Target, ribosomal silencing factor RsfS: MAIAGKELAIACARAAEEIQAEDICVLDLTGVSTLTDFMVVCSGTSLPHLKAVMRDVEKDVIEKFATSPAQAEGGSDSRWMVLDYIDVMVHVMHQELRDLYGLEDLWAEGKEVEWQDTAE

Starting design, a 67-residue minibinder: DLEKIIEKMKKEIEEKAGMIPPSYAKDPRIGLNYIERLYESGASEDFVKKLIDRLKKAMKYYLKKYQ

Predicted complex (target, then binder):
């Protein structure tokens, strides 16, 4: 079953968590950005790990929800990878680039989305 | 030349941003800033051009909606 919007963003964040991506954040950008409605950002410090996160998120979302990105950016040597689902953009970034480019100012008006399963 | 395209779009966005009421529109300046950061980080020209085209289409949609 295909998913989109907030549910897609949450699914991406949970998939990234399963392969231990760091500092995972989901932002609701509706009313803020003209490019996308939701943004998922996560990071790591190892290129092989970043590549695994990108690959496993894409694979998991396809397998569970029959949903593929419209485009993707980032090859084997990229430290900033993007899965572009149009209404959701997933960023897998080396921590150094996340710090350098300061994506936090892009999200100043975005609202953080609770994405973790809090069943206890 | 992608750098000139980006600079031209900055100018267009600044001219048109005030025409879209905040309650109905997303701020295109945030989207362009994001595209610039991607380009500076080494993203491919094809990917950047696609994002620029998406931003242009979104701006046209919102400007038409307010006419």
């Amino acid at each position: 079953m295909a998913i989109a919007g907030k549910e897609l963003a949450i699914a991406c964040a949970r998939a990234a968590e399963e392969i231990q991506a760091e500092d995972i954040c989901v932002l609701d950008l509706t009313g803020v950005s003209t490019l996308t409605d939701f943004m998922v950002v996560c990071s790591g410090t190892s290129l092989p790990h970043l590549k695994a996160v990108m690959r496993d998120v894409e694979k998991d979302v396809i397998e569970k929800f029959a949903t593929s990105p419209a485009q993707a950016e980032g090859g084997s040597d990229s430290r900033w990878m993007v899965l572009d689902y149009i209404d959701v953009m997933v960023h897998v970034m080396h921590q150094e680039l996340r710090d350098l480019y300061g994506l936090e100012d892009l999200w100043a008006e975005g609202k953080e989305v609770e994405w973790q399963d809090t069943a206890e | 030349d992608l750098e000139k395209i980006i600079e031209k779009m900055k100018k267009e966005i600044e001219e048109k941003a005030g025409m879209i009421p905040p309650s109905y529109a997303k701020d295109p300046r945030i989207g362009l800033n994001y595209i610039e950061r991607l380009y500076e980080s080494g993203a491919s020209e094809d990917f950047v051009k696609k994002l620029i085209d998406r931003l242009k289409k979104a701006m046209k949609y919102y400007l038409k909606k307010y006419q």

The site on RsfS spanned strands (Q71, E73, W80, V82, D84, M89, H91), a loop running from G31 to L35, and the stretch from Y101 to E109, including helical L103 and L106. The binder faced it with helices 2 and 3 and the loop between them. All structures and changes in binding described here were computed, and none was measured in the lab. Each variant was compared with its parent, the best design up to that point.

The first variant, S41G, removed a helix 2 side chain that rested against target W80 and Y101. It was predicted to be advantageous and became the parent. Glycine hardly reached either ring, while binder Y34 traded target M89 for M39 and binder F47 gained target A72. Losing the serine may have let the helix settle differently.

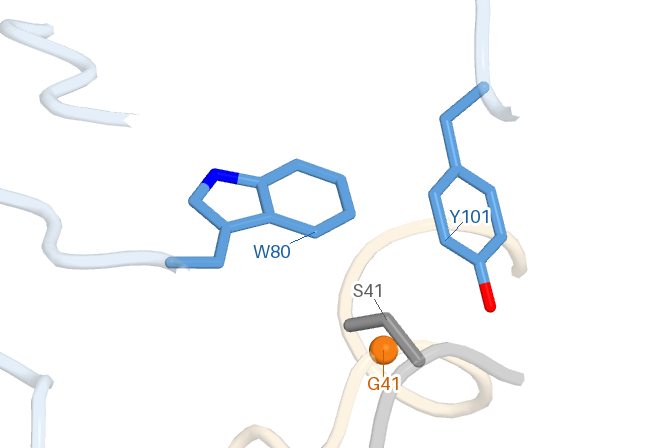
S41G beside target W80 and Y101, with the old side chain gray, the new residue orange and target residues blue. Only one of the repeated predictions is pictured each time, with dashes for its possible hydrogen bonds; the text goes by what most predictions agree on, which may be fewer bonds.

I30V/I35M/K50A altered two helix 2 isoleucines, I30 against target L106 and W107 and I35 against target L35, and a helix 3 lysine against target Q71. The set was predicted to be tolerated, without gain, so the parent stayed. Valine and methionine kept the same partners, while alanine nearly lost Q71. These hydrophobic contacts appeared to allow some variation in shape.

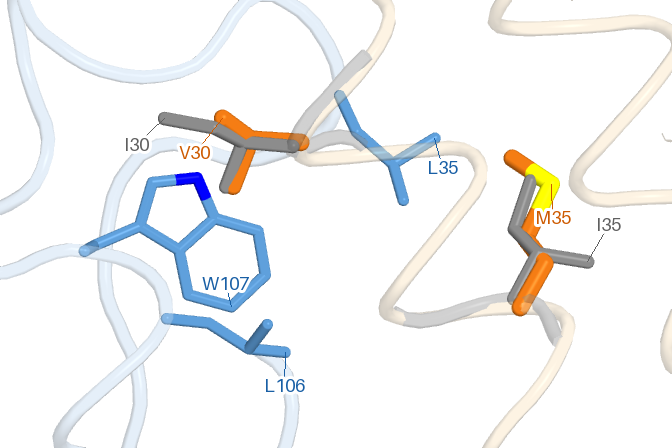
I30V and I35M with target L35, L106 and W107.

In K26I/E40F/S44K, the original helix 2 lysine lay along target G31 to T34, the glutamate's backbone hydrogen-bonded to target Y101, and the loop serine bonded to target E73 through both backbone and side chain. This combination was predicted to be damaging. The backbone bonds survived, but the side-chain bond to E73 disappeared, and isoleucine reached only target G31 and T34. Either loss could have contributed.

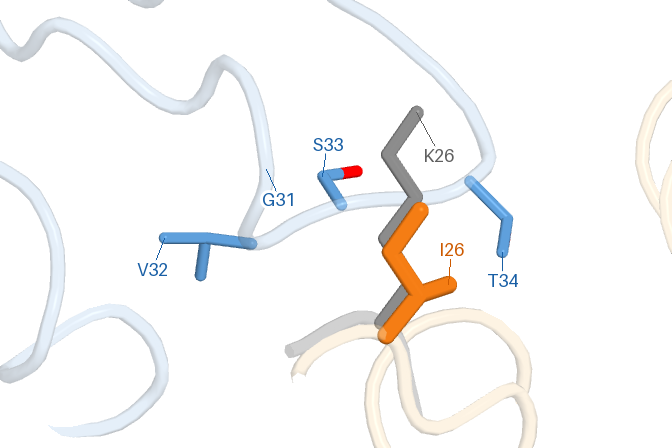
K26I beside target G31, V32, S33 and T34.

K26L/G31M/G42Y replaced the same lysine and two binder glycines: G31 in helix 2, which grazed target L35 and W107, and loop residue G42, which grazed target E73. Predicted to be severely damaging, the variant could not be placed reliably on the target. Large side chains may not have fitted where the glycines sat, though no substitution was tested alone.

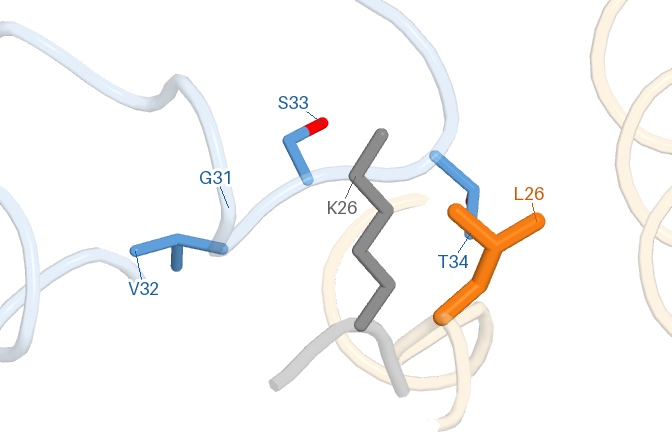
K26L laid onto the parent's pose, with target G31, V32, S33 and T34.

K26L recurred in K26L/Y34W/R54M. Binder Y34, in helix 2, had hydrogen-bonded to target H91 amid L35, M39, L103, L106 and W107. Binder R54, in helix 3, had touched target L35 and I86 and formed a salt bridge with D84. The prediction was strongly damaging, and no dependable binding arrangement emerged. Crowding by the larger ring and loss of the charge pair were both plausible causes.

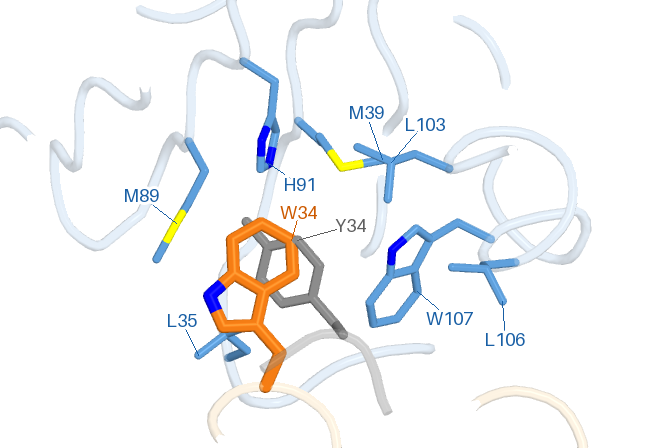
Y34W among target L35, H91, L103, L106 and W107.

K10R/P28L/F47Y changed a helix 1 lysine with no lasting target contact, a helix 2 proline that skimmed target T34, and a helix 3 phenylalanine lying on target Q71, A72, E73, V82 and D84. It was predicted to be advantageous, and all three substitutions were carried forward. Tyrosine kept most of the ring's packing and added a hydrogen bond to D84, while binder K26 moved to a salt bridge with target E109. The new hydroxyl was an attractive explanation, but replacing proline could also have altered helix 2.

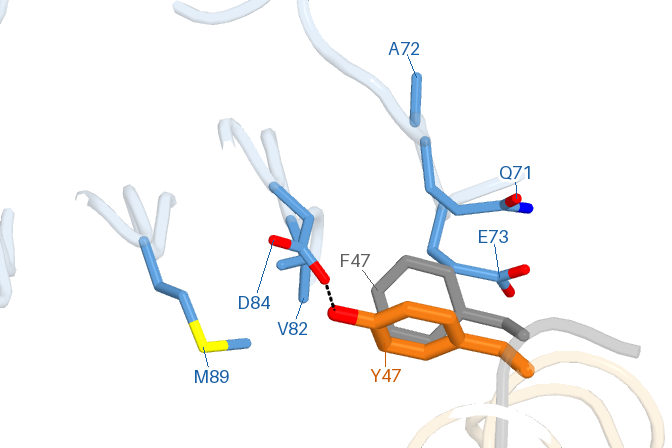
F47Y over target Q71, A72, E73, V82, D84 and M89.

Y34Q removed the ring that bonded to target H91 and nestled among L35, M39, M89, L103, L106 and W107. The substitution was predicted to be damaging. Glutamine preserved the H91 bond but packed only against L35 and L106, suggesting that in this parent the bond alone could not make up for a poorly filled hydrophobic pocket.

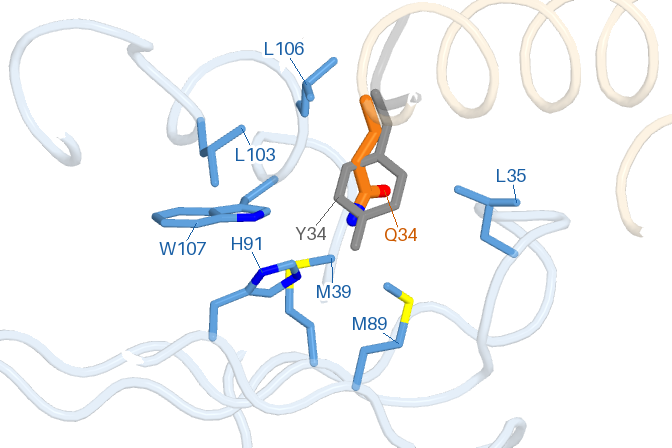
Y34Q with target L35, M39, M89, H91, L103, L106 and W107.

Y47R exchanged the tyrosine that covered target Q71, E73 and V82 and bonded to D84. Arginine was predicted to be highly damaging, and its contacts could not be modelled with confidence. Although a positive charge might seem suited to E73 and D84, this strand surface probably favored a flat aromatic ring.

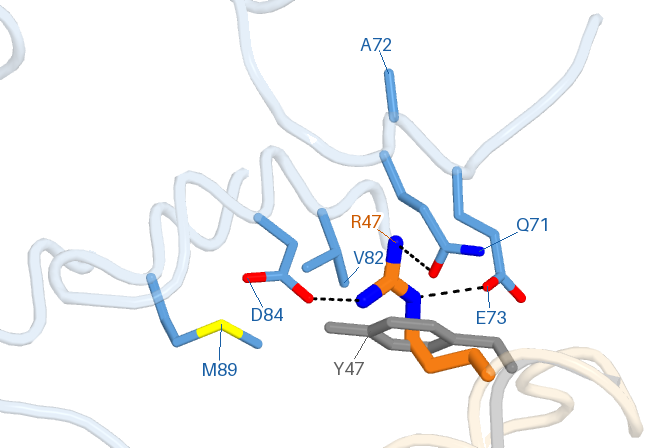
Y47R with target Q71, A72, E73, V82, D84 and M89.

K26S/L28Q/I30F fell within helix 2, where K26 paired with target E109, L28 brushed target T34 and I30 leaned on target L106 and W107. Together the substitutions were predicted to be very damaging, leaving the binder's placement uncertain. Serine could not form the salt bridge, and phenylalanine may have been too bulky for a position that had accepted valine.

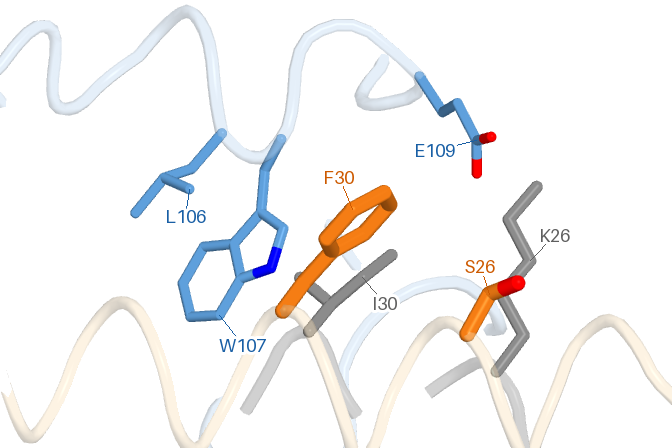
I30F and K26S near target L106, W107 and E109.

R37M replaced a helix 2 arginine that lay against target Y101 and L106 and hydrogen-bonded to the backbone of Y101 and G102. Methionine was predicted to be advantageous and was retained. It kept the packing without those bonds, so a nonpolar chain may have suited this patch better than a charge that is costly to withdraw from water.

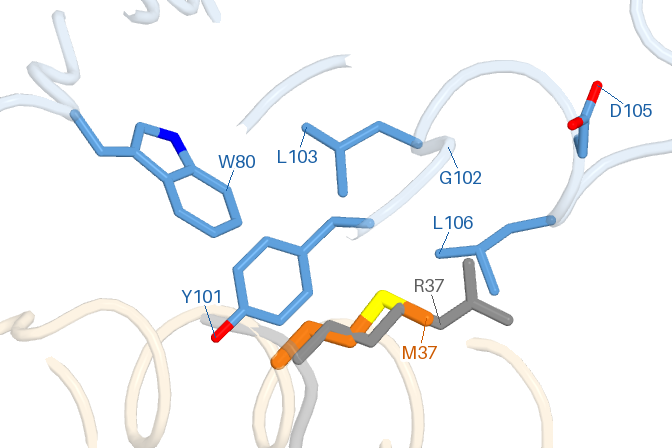
R37M beside target W80, Y101, G102, L103, D105 and L106.

N33Q lengthened a helix 2 residue that had no persistent target contact in this parent. The change was predicted to be neutral and was not kept. Glutamine reached target L106, but a polar side chain touching a leucine apparently added little.

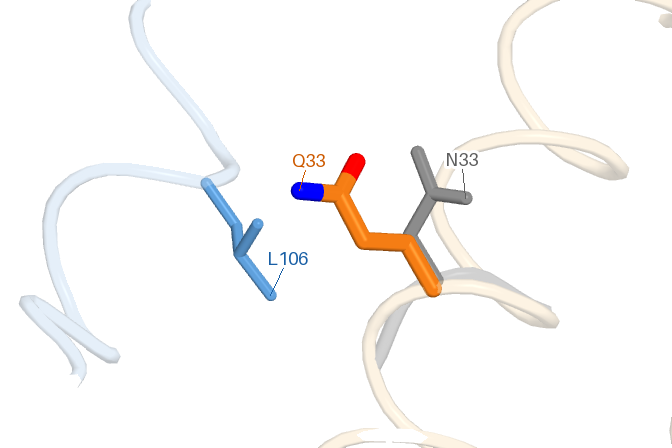
N33Q next to target L106.

M37Y put a ring in place of the methionine on target Y101 and L106. Tyrosine was predicted to be tolerated, and the parent kept methionine. The ring added target W80, while binder Y34 lost target M39 and L106, so gain and loss may have cancelled.

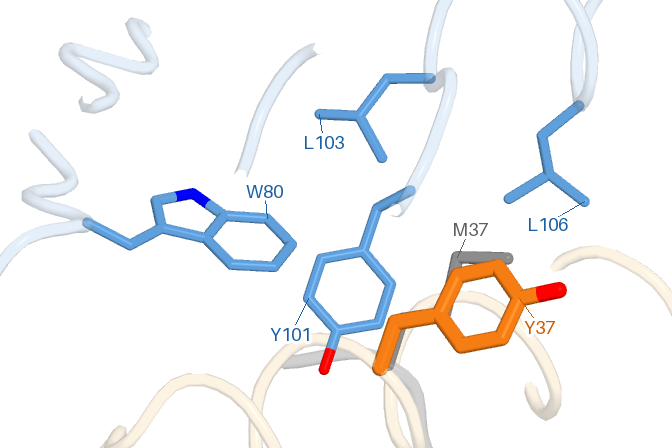
M37Y with target W80, Y101, L103 and L106.

M37A/L38N/Y47R changed that methionine, the neighboring leucine on target W80, and the tyrosine on target Q71, E73 and D84. The result was predicted to be severely damaging. Alanine lost target L106, asparagine set a polar group against W80, and arginine formed a hydrogen bond to Q71 and a salt bridge with D84, while binder K50 lost its own Q71 bond. Given its earlier effect alone, Y47R may have accounted for much of the damage despite these new bonds.

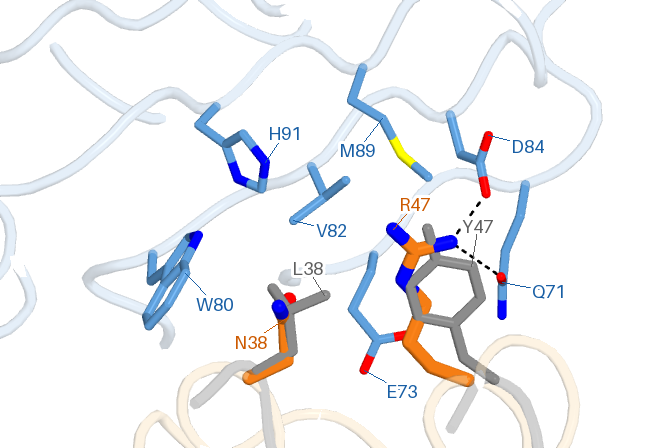
Y47R and L38N with target Q71, E73, W80, V82 and D84.

L38F enlarged the helix 2 leucine that rested on target W80. It was predicted to be damaging. Phenylalanine reached target E73 and V82 as well, but binder Y34 lost its hydrogen bond to target H91 and its contact with M39. The extra bulk probably made its contacts at the expense of the neighboring pocket.

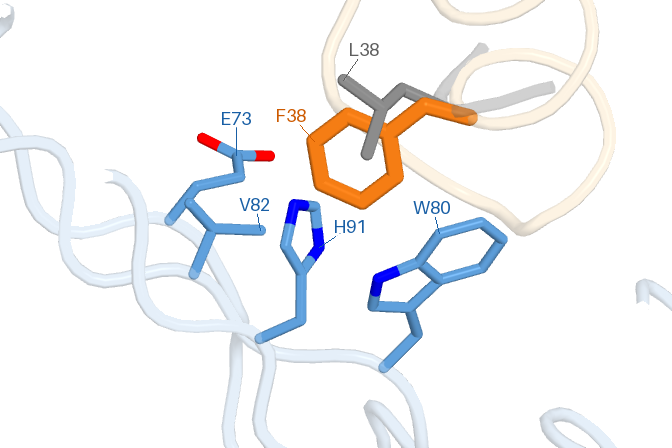
L38F among target E73, W80, V82 and H91.

K26R/D27Q/M37W revisited helix 2, where K26 now only grazed target E109, D27 touched target T34, and M37 lay on target Y101 and L106. This variant was predicted to be advantageous and became the parent. Arginine restored the E109 salt bridge, and glutamine bonded to the backbone of target G31 while touching V32 and T34. Tryptophan spread across target W80, Y101, G102, L103 and L106, and binder E40 gained a hydrogen bond to Y101. Any of the three substitutions could have supplied the benefit.

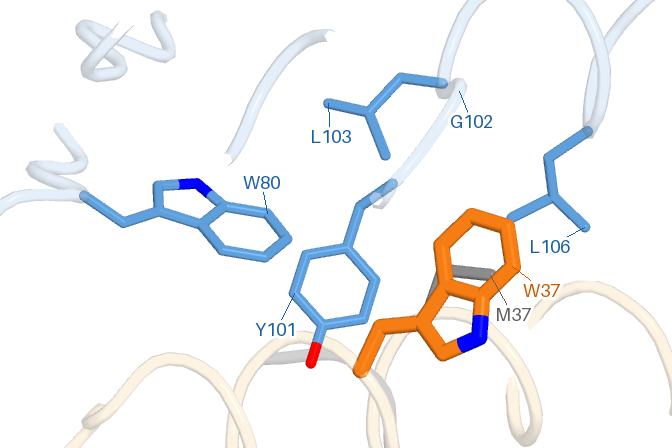
M37W with target W80, Y101, G102, L103 and L106.

G31A/Y34Q/W37M altered the binder glycine near target L35, the tyrosine bonded to target H91, and the tryptophan spanning the target's W80 and Y101 patch. It was predicted to be tolerated, leaving the parent in place. Alanine touched target L35 and W107, glutamine bonded to both H91 and W107, and methionine held only W80 and Y101. Since Y34Q alone had been damaging in an earlier parent, its effect seemed to depend on context, with the alanine and the extra bond perhaps compensating for the ring.

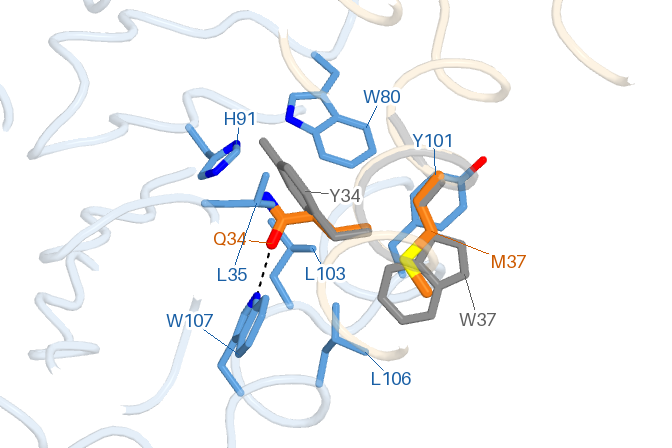
Y34Q and W37M with target L35, W80, H91, Y101 and W107.

The best design carried K10R/K26R/D27Q/P28L/R37W/S41G/F47Y and was predicted to bind far better than the starting design, with a confidently modelled interface.

Its sequence was: DLEKIIEKMRKEIEEKAGMIPPSYARQLRIGLNYIEWLYEGGASEDYVKKLIDRLKKAMKYYLKKYQ

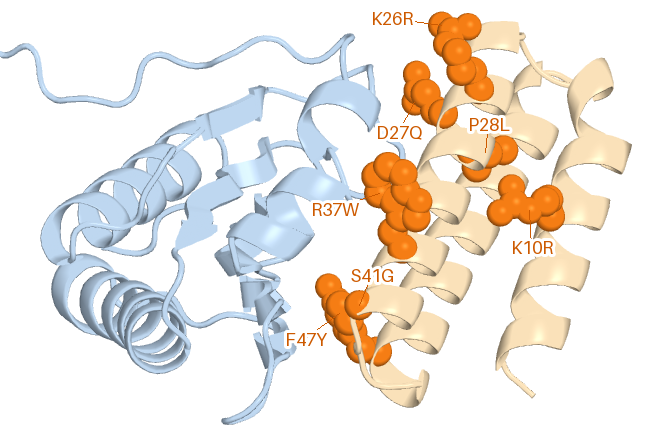
The final complex, with the target pale blue, the binder pale orange and side chains that differ from the start as orange spheres.

Overall, the predictions favored a largely hydrophobic face on binder helix 2. Position 34 suited a tyrosine that filled the pocket and bonded to target H91, with glutamine tolerated only alongside other substitutions. Position 37 suited a sizeable uncharged residue (methionine, tyrosine or tryptophan) near target W80, Y101 and L106. Around these, the favored binder had moderate aliphatic side chains at 30, 35 and 38, glycine or alanine at 31, and glycine at 41. On helix 3, position 47 called for an aromatic ring, with tyrosine also bonding to target D84. Polar contacts bordered this core in the best model: binder R26 with target E109, binder Q27 with the target G31 backbone, binder S44 with target E73, and binder R54 with target D84.

The predictions most clearly disfavored arginine at binder position 47 and phenylalanine at 38. Much bulkier residues at 30, 31, 34 or 42, loss of the positive charge at 26 or 54, and replacement of binder S44 appeared only in damaging combinations, so they remained suspects whose individual effects were unknown.